# Designing an antibody against a putative TonB box-like protein

Target, the putative TonB box-like protein: MFYRHYKGNDYYVLGVVKQGVNPEKAKGYLSATHTETGHVQPVFLYENGFHANIDDSLILYIDTQGNYWLRPEEMFFEYVEVDGQSVRRFTPFNPRTMGGN

Starting antibody Fv (heavy H: and light L: chains, each numbered sequentially; target residues take no prefix): VH: QVQLQQSGPELVRPGVSVKISCKGSGHIFEHEFLHWVRQSHVKSLEWIGVIKLDSGGTNYNQRFKGKATMTVDKSSSTAYLELARLTSEDSAIYYCSRTIYRASLLLSYWGQGTTLTVSS VL: DIMLTQSPLSLPVSLGDQASISCRSSQGLWYSDGNTYLEWYLQKPGQSPKLLIYKTSNRASGVPDRFSGSGSGTDFILKISRVEAEDLGVYYCFQNVSSPSTFGGGTKLEIK

This is the structural model for those sequences.
């Protein structure tokens, strides 16, 4: 699902990352950066989702440059104050209605 | 294309504090980080910590907790490293290094370094 | 903390030689597919460190193809196929997988 950050950048959410890694179940992996620590780690692609060696519930998403990100789920869905207004940190949108393709 | 300009060399006595600056060019984007690294003759390169440029959120190497304080001034695009209760063991070259949204998430851009000498 | 141990500490070479620099981590830096998150930096005399290799084997932009990285798990190697004068300096391995991020102790590449 596509999301717009309140500063104007666009992202695509791939899913929620679950704790627990079993390498034998993985069909592949990707490298993602934790938005709060700056550390890079693998996220394993399972048949039914994403798993990593993590302590928190994280949202996996991709930016327009192809970089993968991990952000605390609570932080992803929170509201922030911009010019005295409470707005979503990330707002979902449909690119077909916003950009004409 | 990003240039990081650090403050000049410091010669100080033990027990004082010092504040080193790292001024960047360009806009601060979401997901950009600035790292502080020091280099001494004894320990070589040591990672001090990372600061998230848009929020000021920090993650420190625990060896430097209480010694180092990282801050950022978004209006001037300047990051700061404050070092407290200095001893001769803090004598080193201090580097800032920045990731750029479009360049990479890696330590691709380094400041010129700031030499700190703590005299006896 | 993840400890990175480099060898040798000093590597004297003649220009045109092949050089190999080793980095060993105290913990695995990889998962099931053998890919790992090890970086290599070069610090030339009087300069700041510069990125050479990321994710074990990927060359950074502008890095000549005579540089190659390899390894898996805990054992990593940087190779230079034909050493040139501009390659002289100190090489550092680096991990950003686990906090604190850590550097190896360095390997000095020098003529003699």
């Amino acid at each position: 699902m596509f999301y717009r950050h309140y500063k104007g950048n666009d992202y695509y959410v791939l899913g929620v990352v679950k704790q627990g890694v079993n390498p034998e179940k993985a069909k592949g992996y990707l490298s993602a950066t934790h938005t709060e620590t700056g550390h890079v780690q693998p996220v394993f692609l399972y048949e039914n989702g994403f798993h990593a060696n993590i302590d928190d519930s994280l949202i996996l998403y991709i930016d327009t440059q192809g970089n993968y990100w991990l952000r605390p789920e609570e932080m992803f869905f929170e509201y922030v104050e911009v010019d005295g207004q409470s707005v979503r940190r990330f707002t979902p949108f449909n690119p077909r209605t916003m950009g004409g393709n | 294309q990003v240039q990081l300009q650090q403050s000049g060399p410091e010669l100080v006595r033990p027990g004082v504090s010092v504040k080193i600056s790292c001024k960047g060019s360009g806009h601060i984007f979401e997901h950009e980080f600035l790292h502080w690294v020091r280099q001494s003759h004894v320990k070589s390169l040591e990672w001090i910590g990372v600061i998230k440029l848009d929020s000021g959120g920090t993650n420190y190497n625990q060896r430097f907790k209480g010694k180092a304080t990282m801050t950022v001034d978004k209006s001037s695009s300047t990051a700061y490293l404050e070092l407290a209760r200095l001893t001769s063991e803090d004598s080193a070259i201090y580097y800032c290094s920045r990731t750029i949204y479009r360049a990479s998430l890696l330590l691709s851009y380094w400041g010129q370094g700031t030499t700190l000498t703590v005299s006896s | 903390d993840i400890m990175l141990t480099q060898s040798p500490l000093s590597l004297p070479v003649s220009l045109g030689d092949q050089a190999s620099i080793s980095c060993r981590s105290s913990q695995g830096l990889w998962y099931s597919d053998g890919n790992t998150y090890l970086e290599w930096y070069l610090q030339k005399p009087g300069q700041s460190p510069k990125l050479l290799i990321y994710k074990t084997s990927n060359r950074a932009s502008g890095v000549p193809d005579r540089f190659s990285g390899s390894g898996s798990g805990t054992d990593f190697i940087l190779k230079i196929s034909r050493v040139e004068a501009e390659d002289l300096g100190v090489y550092y391995c680096f991990q950003n997988v686990s906090s604190p991020s850590t550097f190896g102790g360095g390997t000095k590449l020098e003529i003699k």

All structures and binding changes here are computed predictions, not laboratory observations.

## 1. CDR-H3 and CDR-L1

The starting antibody has no reliably modelled placement on the target. What happens with isoleucine in place of H:Leu105, glutamate in place of L:Asn35 and asparagine in place of L:Tyr37?

Prediction: This design is expected to be a weaker binder. It also lacks a reliable placement, so no contacts explain why. The start remains the working design.

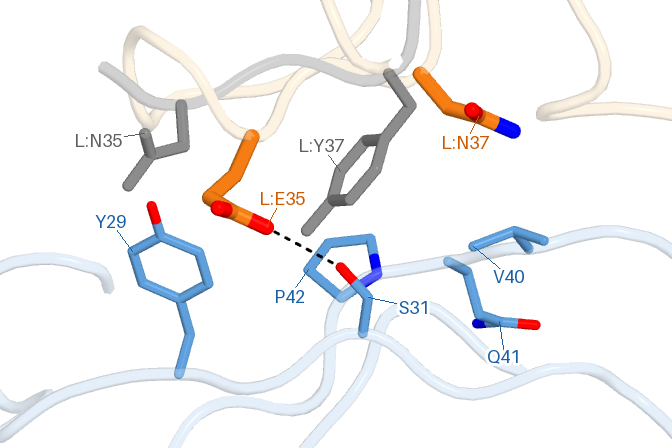
Substitutions at L:35 and L:37 with Tyr29, Ser31 and Val40, showing old side chains in gray, new in orange and target residues in blue. Each close-up shows one of several predicted models, with close polar atoms joined by dashes; some don't hold up in repeat predictions, and the text doesn't count them.

## 2. CDR-H1, CDR-H2 and CDR-L3

With no contacts yet established, what about leucine in place of H:Phe33, asparagine in place of H:Lys52 and tyrosine in place of L:Ser101?

Prediction: Binding is predicted to improve greatly, and this becomes the working design. H:Leu33 packs against Glu36, H:Asn52 hydrogen-bonds to Glu36 and the Thr35 backbone, and L:Tyr101 to the Thr37 backbone. Together they probably anchor this target loop.

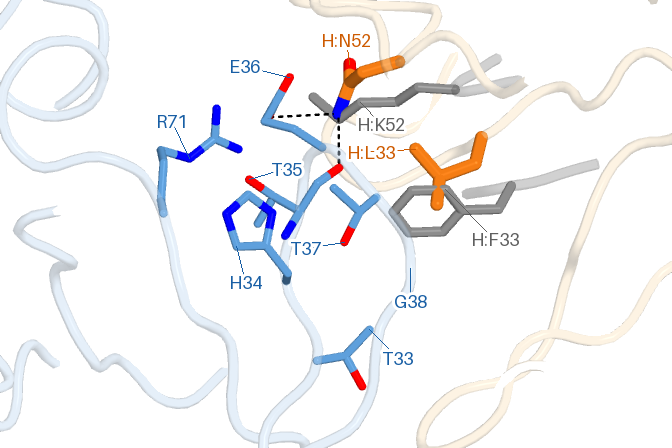
H:Leu33 and H:Asn52 with Thr35, Glu36 and Thr37.

## 3. CDR-H2, CDR-L1 and CDR-L3

H:Ser55 hydrogen-bonds to Glu36 and contacts Met75, L:Asp33 meets Tyr29 and Ser31, and L:Tyr101 bonds to Thr37. How do glutamate, tyrosine and serine, respectively, fare in their place?

Prediction: A much weaker binder is expected, with no dependable placement. Repulsion between H:Glu55 and Glu36 may contribute.

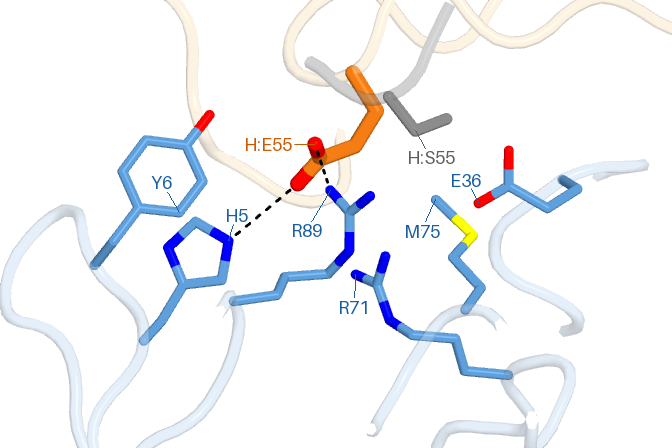
Glutamate at H:55 with Glu36, Arg71 and Met75.

## 4. Three CDR-H2 positions

H:Asn52 holds Thr35 and Glu36, H:Gly57 grazes Glu36, and H:Asn59 lies against Thr37. What follows from glycine, glutamate and phenylalanine, respectively, in their place?

Prediction: These substitutions are predicted to impair binding severely, and the docking becomes uncertain. Glycine cannot supply asparagine's side-chain hydrogen bonds, which is one possible cause.

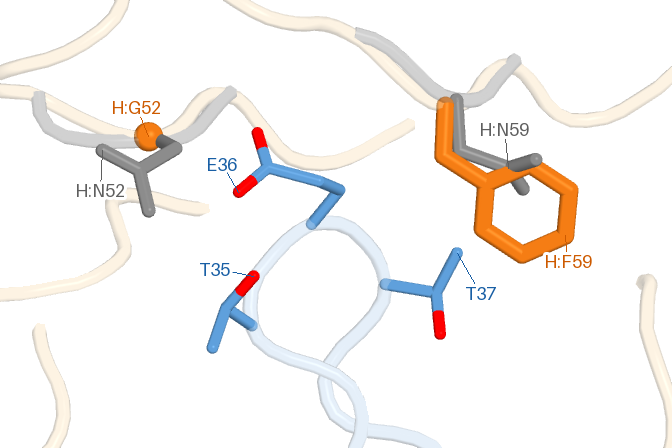
H:Gly52 and H:Phe59, overlaid on the earlier pose, with Thr35, Glu36 and Thr37.

## 5. CDR-H3, CDR-L1 and CDR-L3

H:Ser104 brushes Val40, L:Ser32 makes a backbone hydrogen bond to Tyr29, and L:Tyr101 bonds to Thr37. What if aspartate, alanine and tryptophan, respectively, take their places?

Prediction: The design is expected to be a weaker binder. H:Asp104 makes no lasting contact, L:Ala32 rests on Pro42 and L:Trp101 on His39. The new packing apparently fails to repay the lost hydrogen bonds.

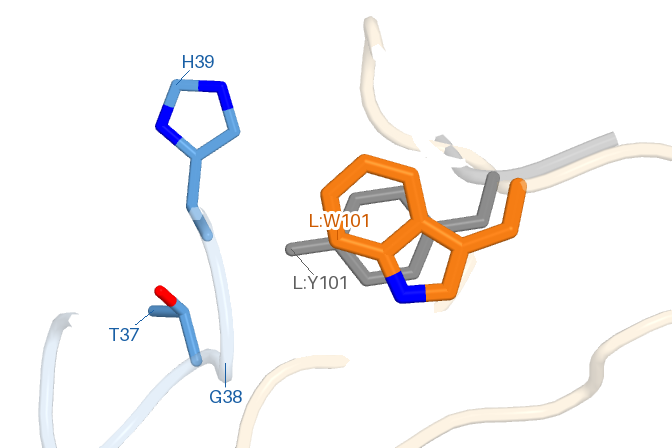
Tryptophan at L:101 with Thr37, Gly38 and His39.

## 6. One CDR-H1 position

H:Phe29 only skims Asn9 and Tyr11. What does asparagine in its place do?

Prediction: It is predicted to improve binding and joins the working design. H:Asn29 merely brushes Lys7, but neighbouring H:Glu30 gains a backbone hydrogen bond to Arg71. Removing the ring may let the loop settle better.

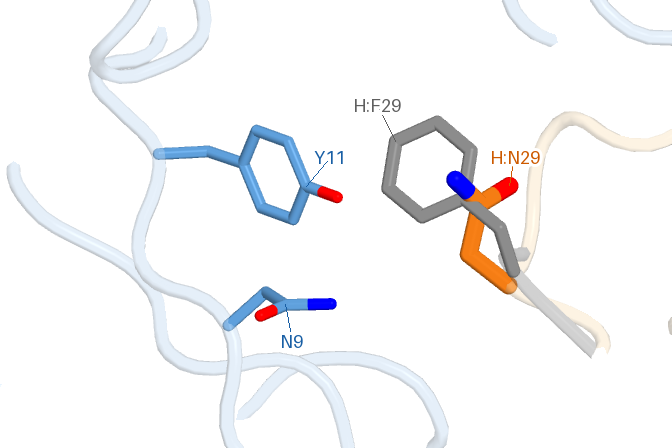
Asparagine at H:29 with Asn9 and Tyr11.

## 7. CDR-H1 and CDR-L1

H:Leu33 contacts Glu36, and L:Tyr37 grazes Val40. L:Tyr31 lies along His39 to Pro42, hydrogen-bonding to His39 and the Val40 backbone. What about arginine in place of both H:Leu33 and L:Tyr37, with phenylalanine in place of L:Tyr31?

Prediction: A weaker binder is expected. H:Arg33 meets Gly38 without pairing with Glu36, and L:Arg37 finds no steady partner. L:Phe31 keeps only the packing against Val40, suggesting that the hydroxyl matters.

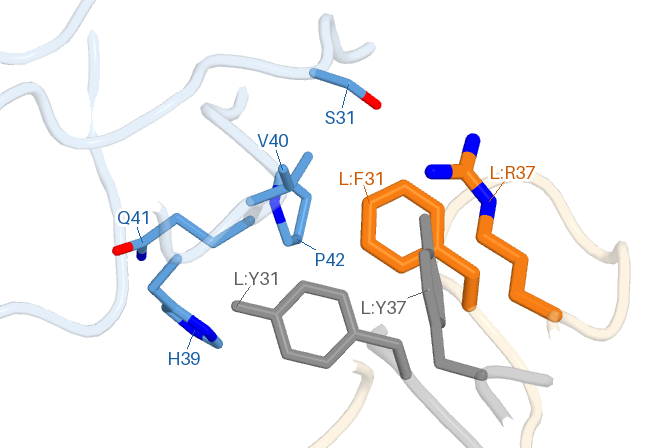
L:Phe31 and L:Arg37 with His39, Val40 and Pro42.

## 8. CDR-H2 and CDR-L1

H:Asn52 bonds to Thr35 and Glu36, L:Tyr31 to His39 and Val40, and L:Asp33 contacts Tyr29. How do glutamate, glutamine and asparagine, respectively, fare in their place?

Prediction: Binding is predicted to be badly impaired, with no reliable docking. H:Glu52 would bring a negative charge beside Glu36, though the light-chain substitutions may share the blame.

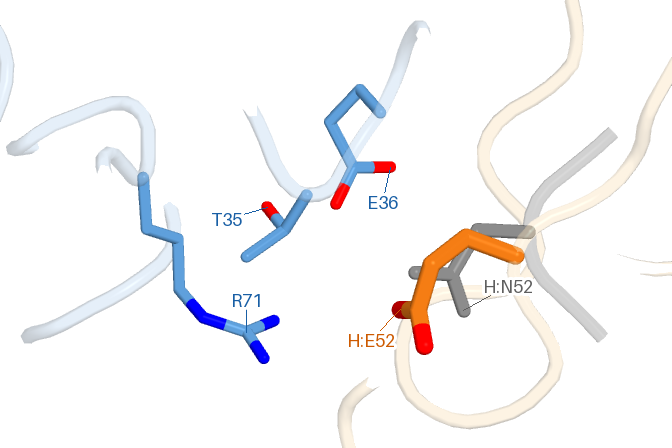
Glutamate at H:52 with Thr35, Glu36 and Arg71.

## 9. One CDR-H2 position

H:Ser55 hydrogen-bonds to Glu36 and packs against Met75. What comes of aspartate in its place?

Prediction: The design is expected to be a weaker binder. H:Asp55 keeps Met75 and forms a salt bridge with Arg71, but sits close to the like-charged Glu36. Elsewhere, H:Lys74 nears the positive Arg89, H:Ile28 loses Lys7 and H:Val50 loses Thr37. These costs seem to outweigh the salt bridge.

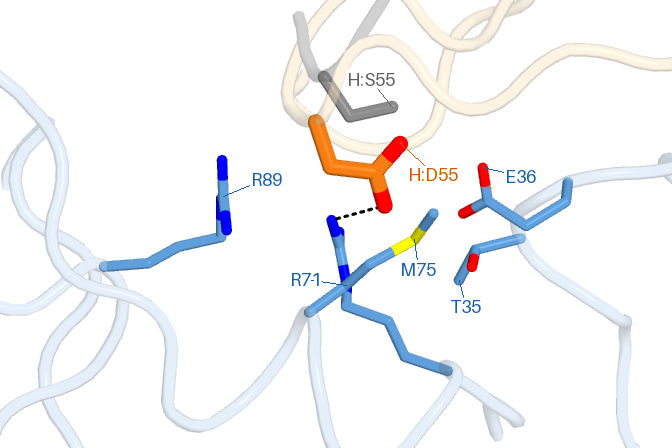
Aspartate at H:55 with Glu36, Arg71 and Met75.

## 10. Positions H:52 and L:31

H:Asn52 holds Thr35 and Glu36, while L:Tyr31 covers His39 to Pro42. What happens with glutamate in place of the first and lysine in place of the second?

Prediction: The pair is predicted to impair binding heavily, leaving no trustworthy placement. Two hydrogen-bonding anchors change at once, so their effects cannot be separated.

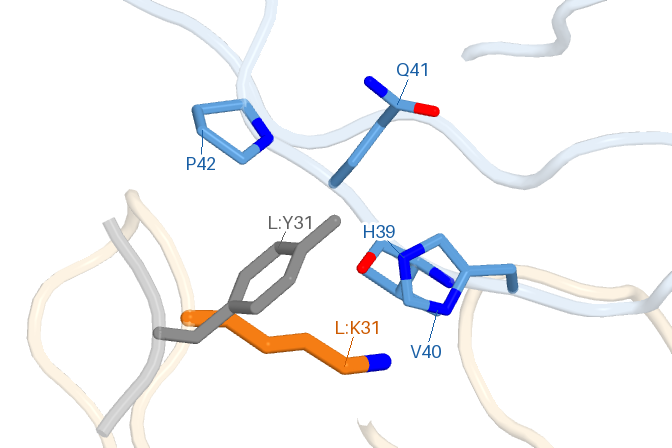
Lysine at L:31, overlaid on the earlier pose, with His39, Val40 and Pro42.

## 11. Positions H:33, H:55 and L:101

H:Leu33 and H:Ser55 both contact Glu36, and L:Tyr101 now only grazes Thr37 and His39. What if phenylalanine, glutamate and serine, respectively, take their places?

Prediction: A far weaker binder is expected, without a settled placement. Two substitutions from design 2 are undone, and an acid again probably faces Glu36.

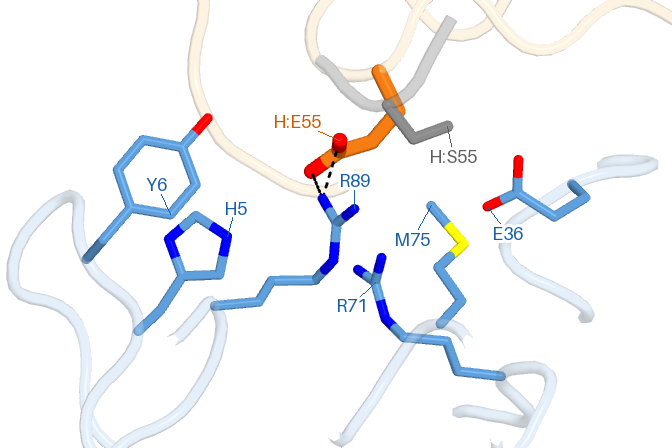
Glutamate at H:55 with Glu36, Arg71 and Arg89.

## 12. CDR-H2, CDR-H3 and CDR-L1

H:Gly56 has no steady contact, H:Leu105 brushes Gly38, and L:Tyr31 spans His39 to Pro42. How do aspartate, isoleucine and lysine, respectively, do in their place?

Prediction: Binding is predicted to be greatly impaired. H:Asp56 and H:Ile105 hold nothing steadily, and H:Val50 loses Thr37, although H:Leu106 gains Gly38. L:Lys31 keeps only the Val40 backbone bond, so the lost ring packing may matter.

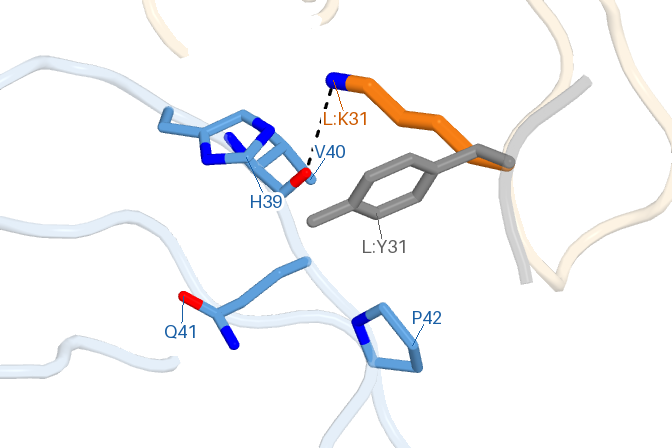
Lysine at L:31 with His39, Val40 and Pro42.

## 13. CDR-H3 and CDR-L3

H:Arg102 skims Gln65, and L:Ser99 has no lasting contact. What about glycine in place of H:Arg102 and lysine in place of L:Ser99?

Prediction: This is expected to be a stronger binder and becomes the working design. H:Gly102 only brushes Asn67, and L:Lys99 Thr37, but H:Asn59 gains a hydrogen bond to the Glu36 backbone. The benefit may be indirect, and neither substitution is tested alone.

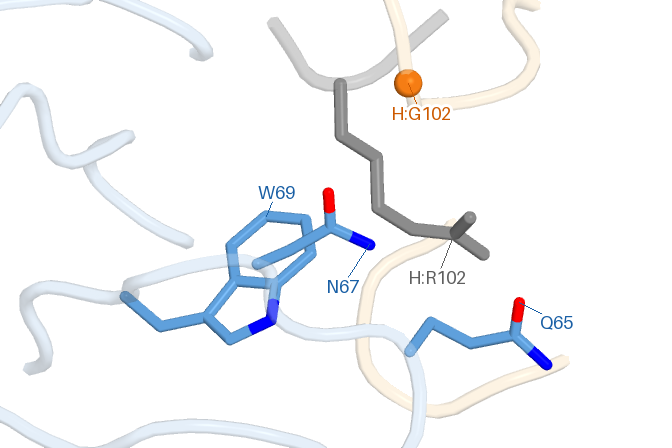
Glycine at H:102 with Gln65, Asn67 and Trp69.

## 14. CDR-H2 and CDR-H3

H:Asp54 hydrogen-bonds to Tyr6 and forms salt bridges with Lys7 and Arg89. H:Gly57 grazes Glu36, and H:Tyr101 rests on Trp69. What do glutamate, serine and phenylalanine, respectively, do in their place?

Prediction: Binding is predicted to stay about level, and the working design stands. H:Glu54 keeps Tyr6 and Arg89, trades Lys7 for Arg71 and reaches His5. H:Ser57 packs against Glu36, while H:Phe101 leaves Trp69 and H:Lys74 loses Tyr6. Gains and losses seem to cancel.

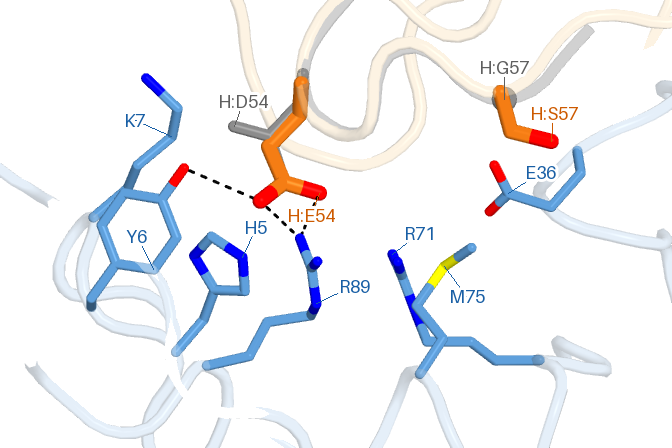
H:Glu54 and H:Ser57 with Tyr6, Glu36, Arg71 and Arg89.

## 15. Positions H:55 and L:33

H:Ser55 contacts Glu36 and Met75, and L:Asp33 lies against Tyr29. What follows from aspartate in place of H:Ser55 and asparagine in place of L:Asp33?

Prediction: A much weaker binder is expected, and its docking is uncertain. Design 9 points to the aspartate as a likely contributor.

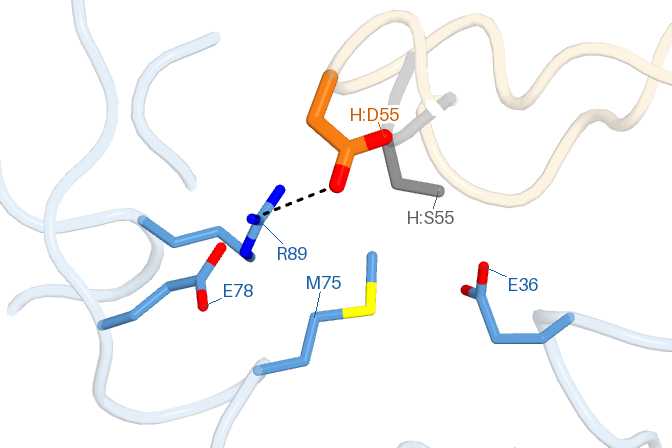
Aspartate at H:55 with Glu36, Met75 and Glu78.

## 16. Positions H:28 and L:37

H:Ile28 hydrogen-bonds to Lys7 through its backbone, and L:Tyr37 has no steady partner. What about proline in place of H:Ile28 and asparagine in place of L:Tyr37?

Prediction: Little change in binding is expected, and neither substitution is kept. H:Pro28 retains the bond and L:Asn37 stays unengaged, though L:Tyr31 loses its Val40 backbone bond. Neither replaced side chain appears essential.

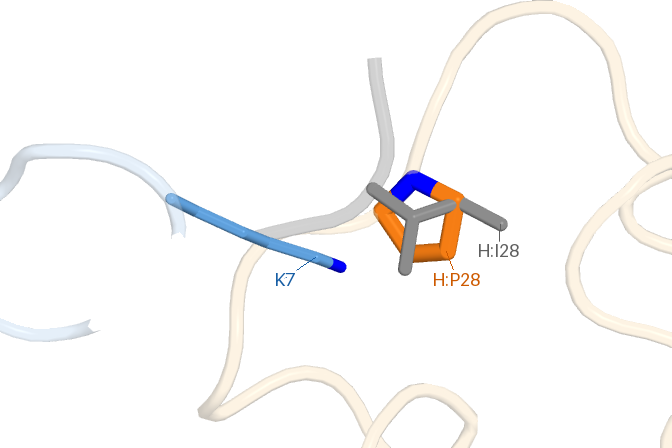
Proline at H:28 with Lys7.

## 17. Position H:55

H:Ser55 still bonds to Glu36 and touches Met75. How does aspartate in its place fare, alone, in the present working design?

Prediction: It is predicted to impair binding severely, and no reliable placement remains. This substitution alone could therefore account for design 15, probably through repulsion from Glu36.

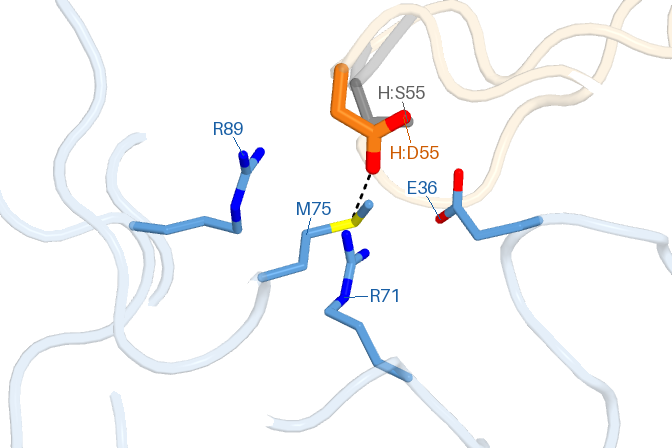
Aspartate at H:55 with Glu36, Arg71 and Arg89.

## What this target wants

Design 13 is the overall best, docked with confidence and expected to be a far stronger binder than the start. It carries H:Asn29, H:Leu33, H:Asn52, H:Gly102, L:Lys99 and L:Tyr101.

Its sequence: VH: QVQLQQSGPELVRPGVSVKISCKGSGHINEHELLHWVRQSHVKSLEWIGVINLDSGGTNYNQRFKGKATMTVDKSSSTAYLELARLTSEDSAIYYCSRTIYGASLLLSYWGQGTTLTVSS VL: DIMLTQSPLSLPVSLGDQASISCRSSQGLWYSDGNTYLEWYLQKPGQSPKLLIYKTSNRASGVPDRFSGSGSGTDFILKISRVEAEDLGVYYCFQNVSKPYTFGGGTKLEIK

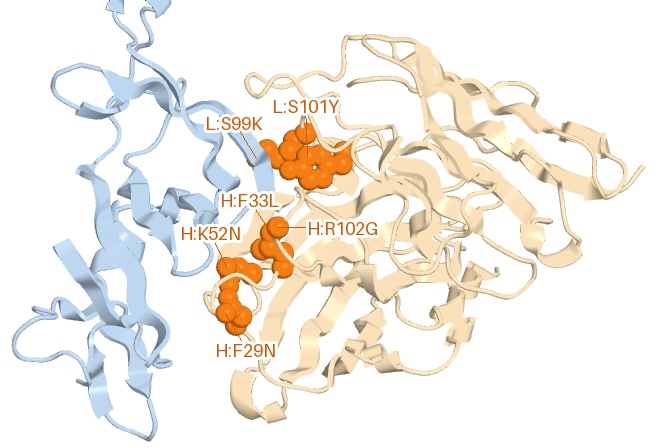
The final complex, with the target pale blue, the antibody pale orange and side chains differing from the start as orange spheres.

The predictions favor uncharged partners around the Thr35 to Thr37 loop: compact hydrogen-bonders at H:52, H:55 and H:59, aliphatic packing at H:33 and H:50, and tyrosine at L:101. They favor tyrosine at L:31 against Val40, and an acid at H:54 for the basic patch around Lys7 and Arg89.

In the model, H:Glu30 and H:His31 add hydrogen bonds and packing around Tyr11, H:Tyr101 rests on Trp69, and L:Ser32 and L:Asp33 meet Tyr29. Smaller residues at H:29 and, less certainly, H:102 appear helpful.

The clearest thing to avoid is an acid at H:55, beside Glu36. Every design that replaces H:Asn52, L:Tyr31 or L:Tyr101 is also predicted to bind more weakly, although other substitutions always accompany those changes.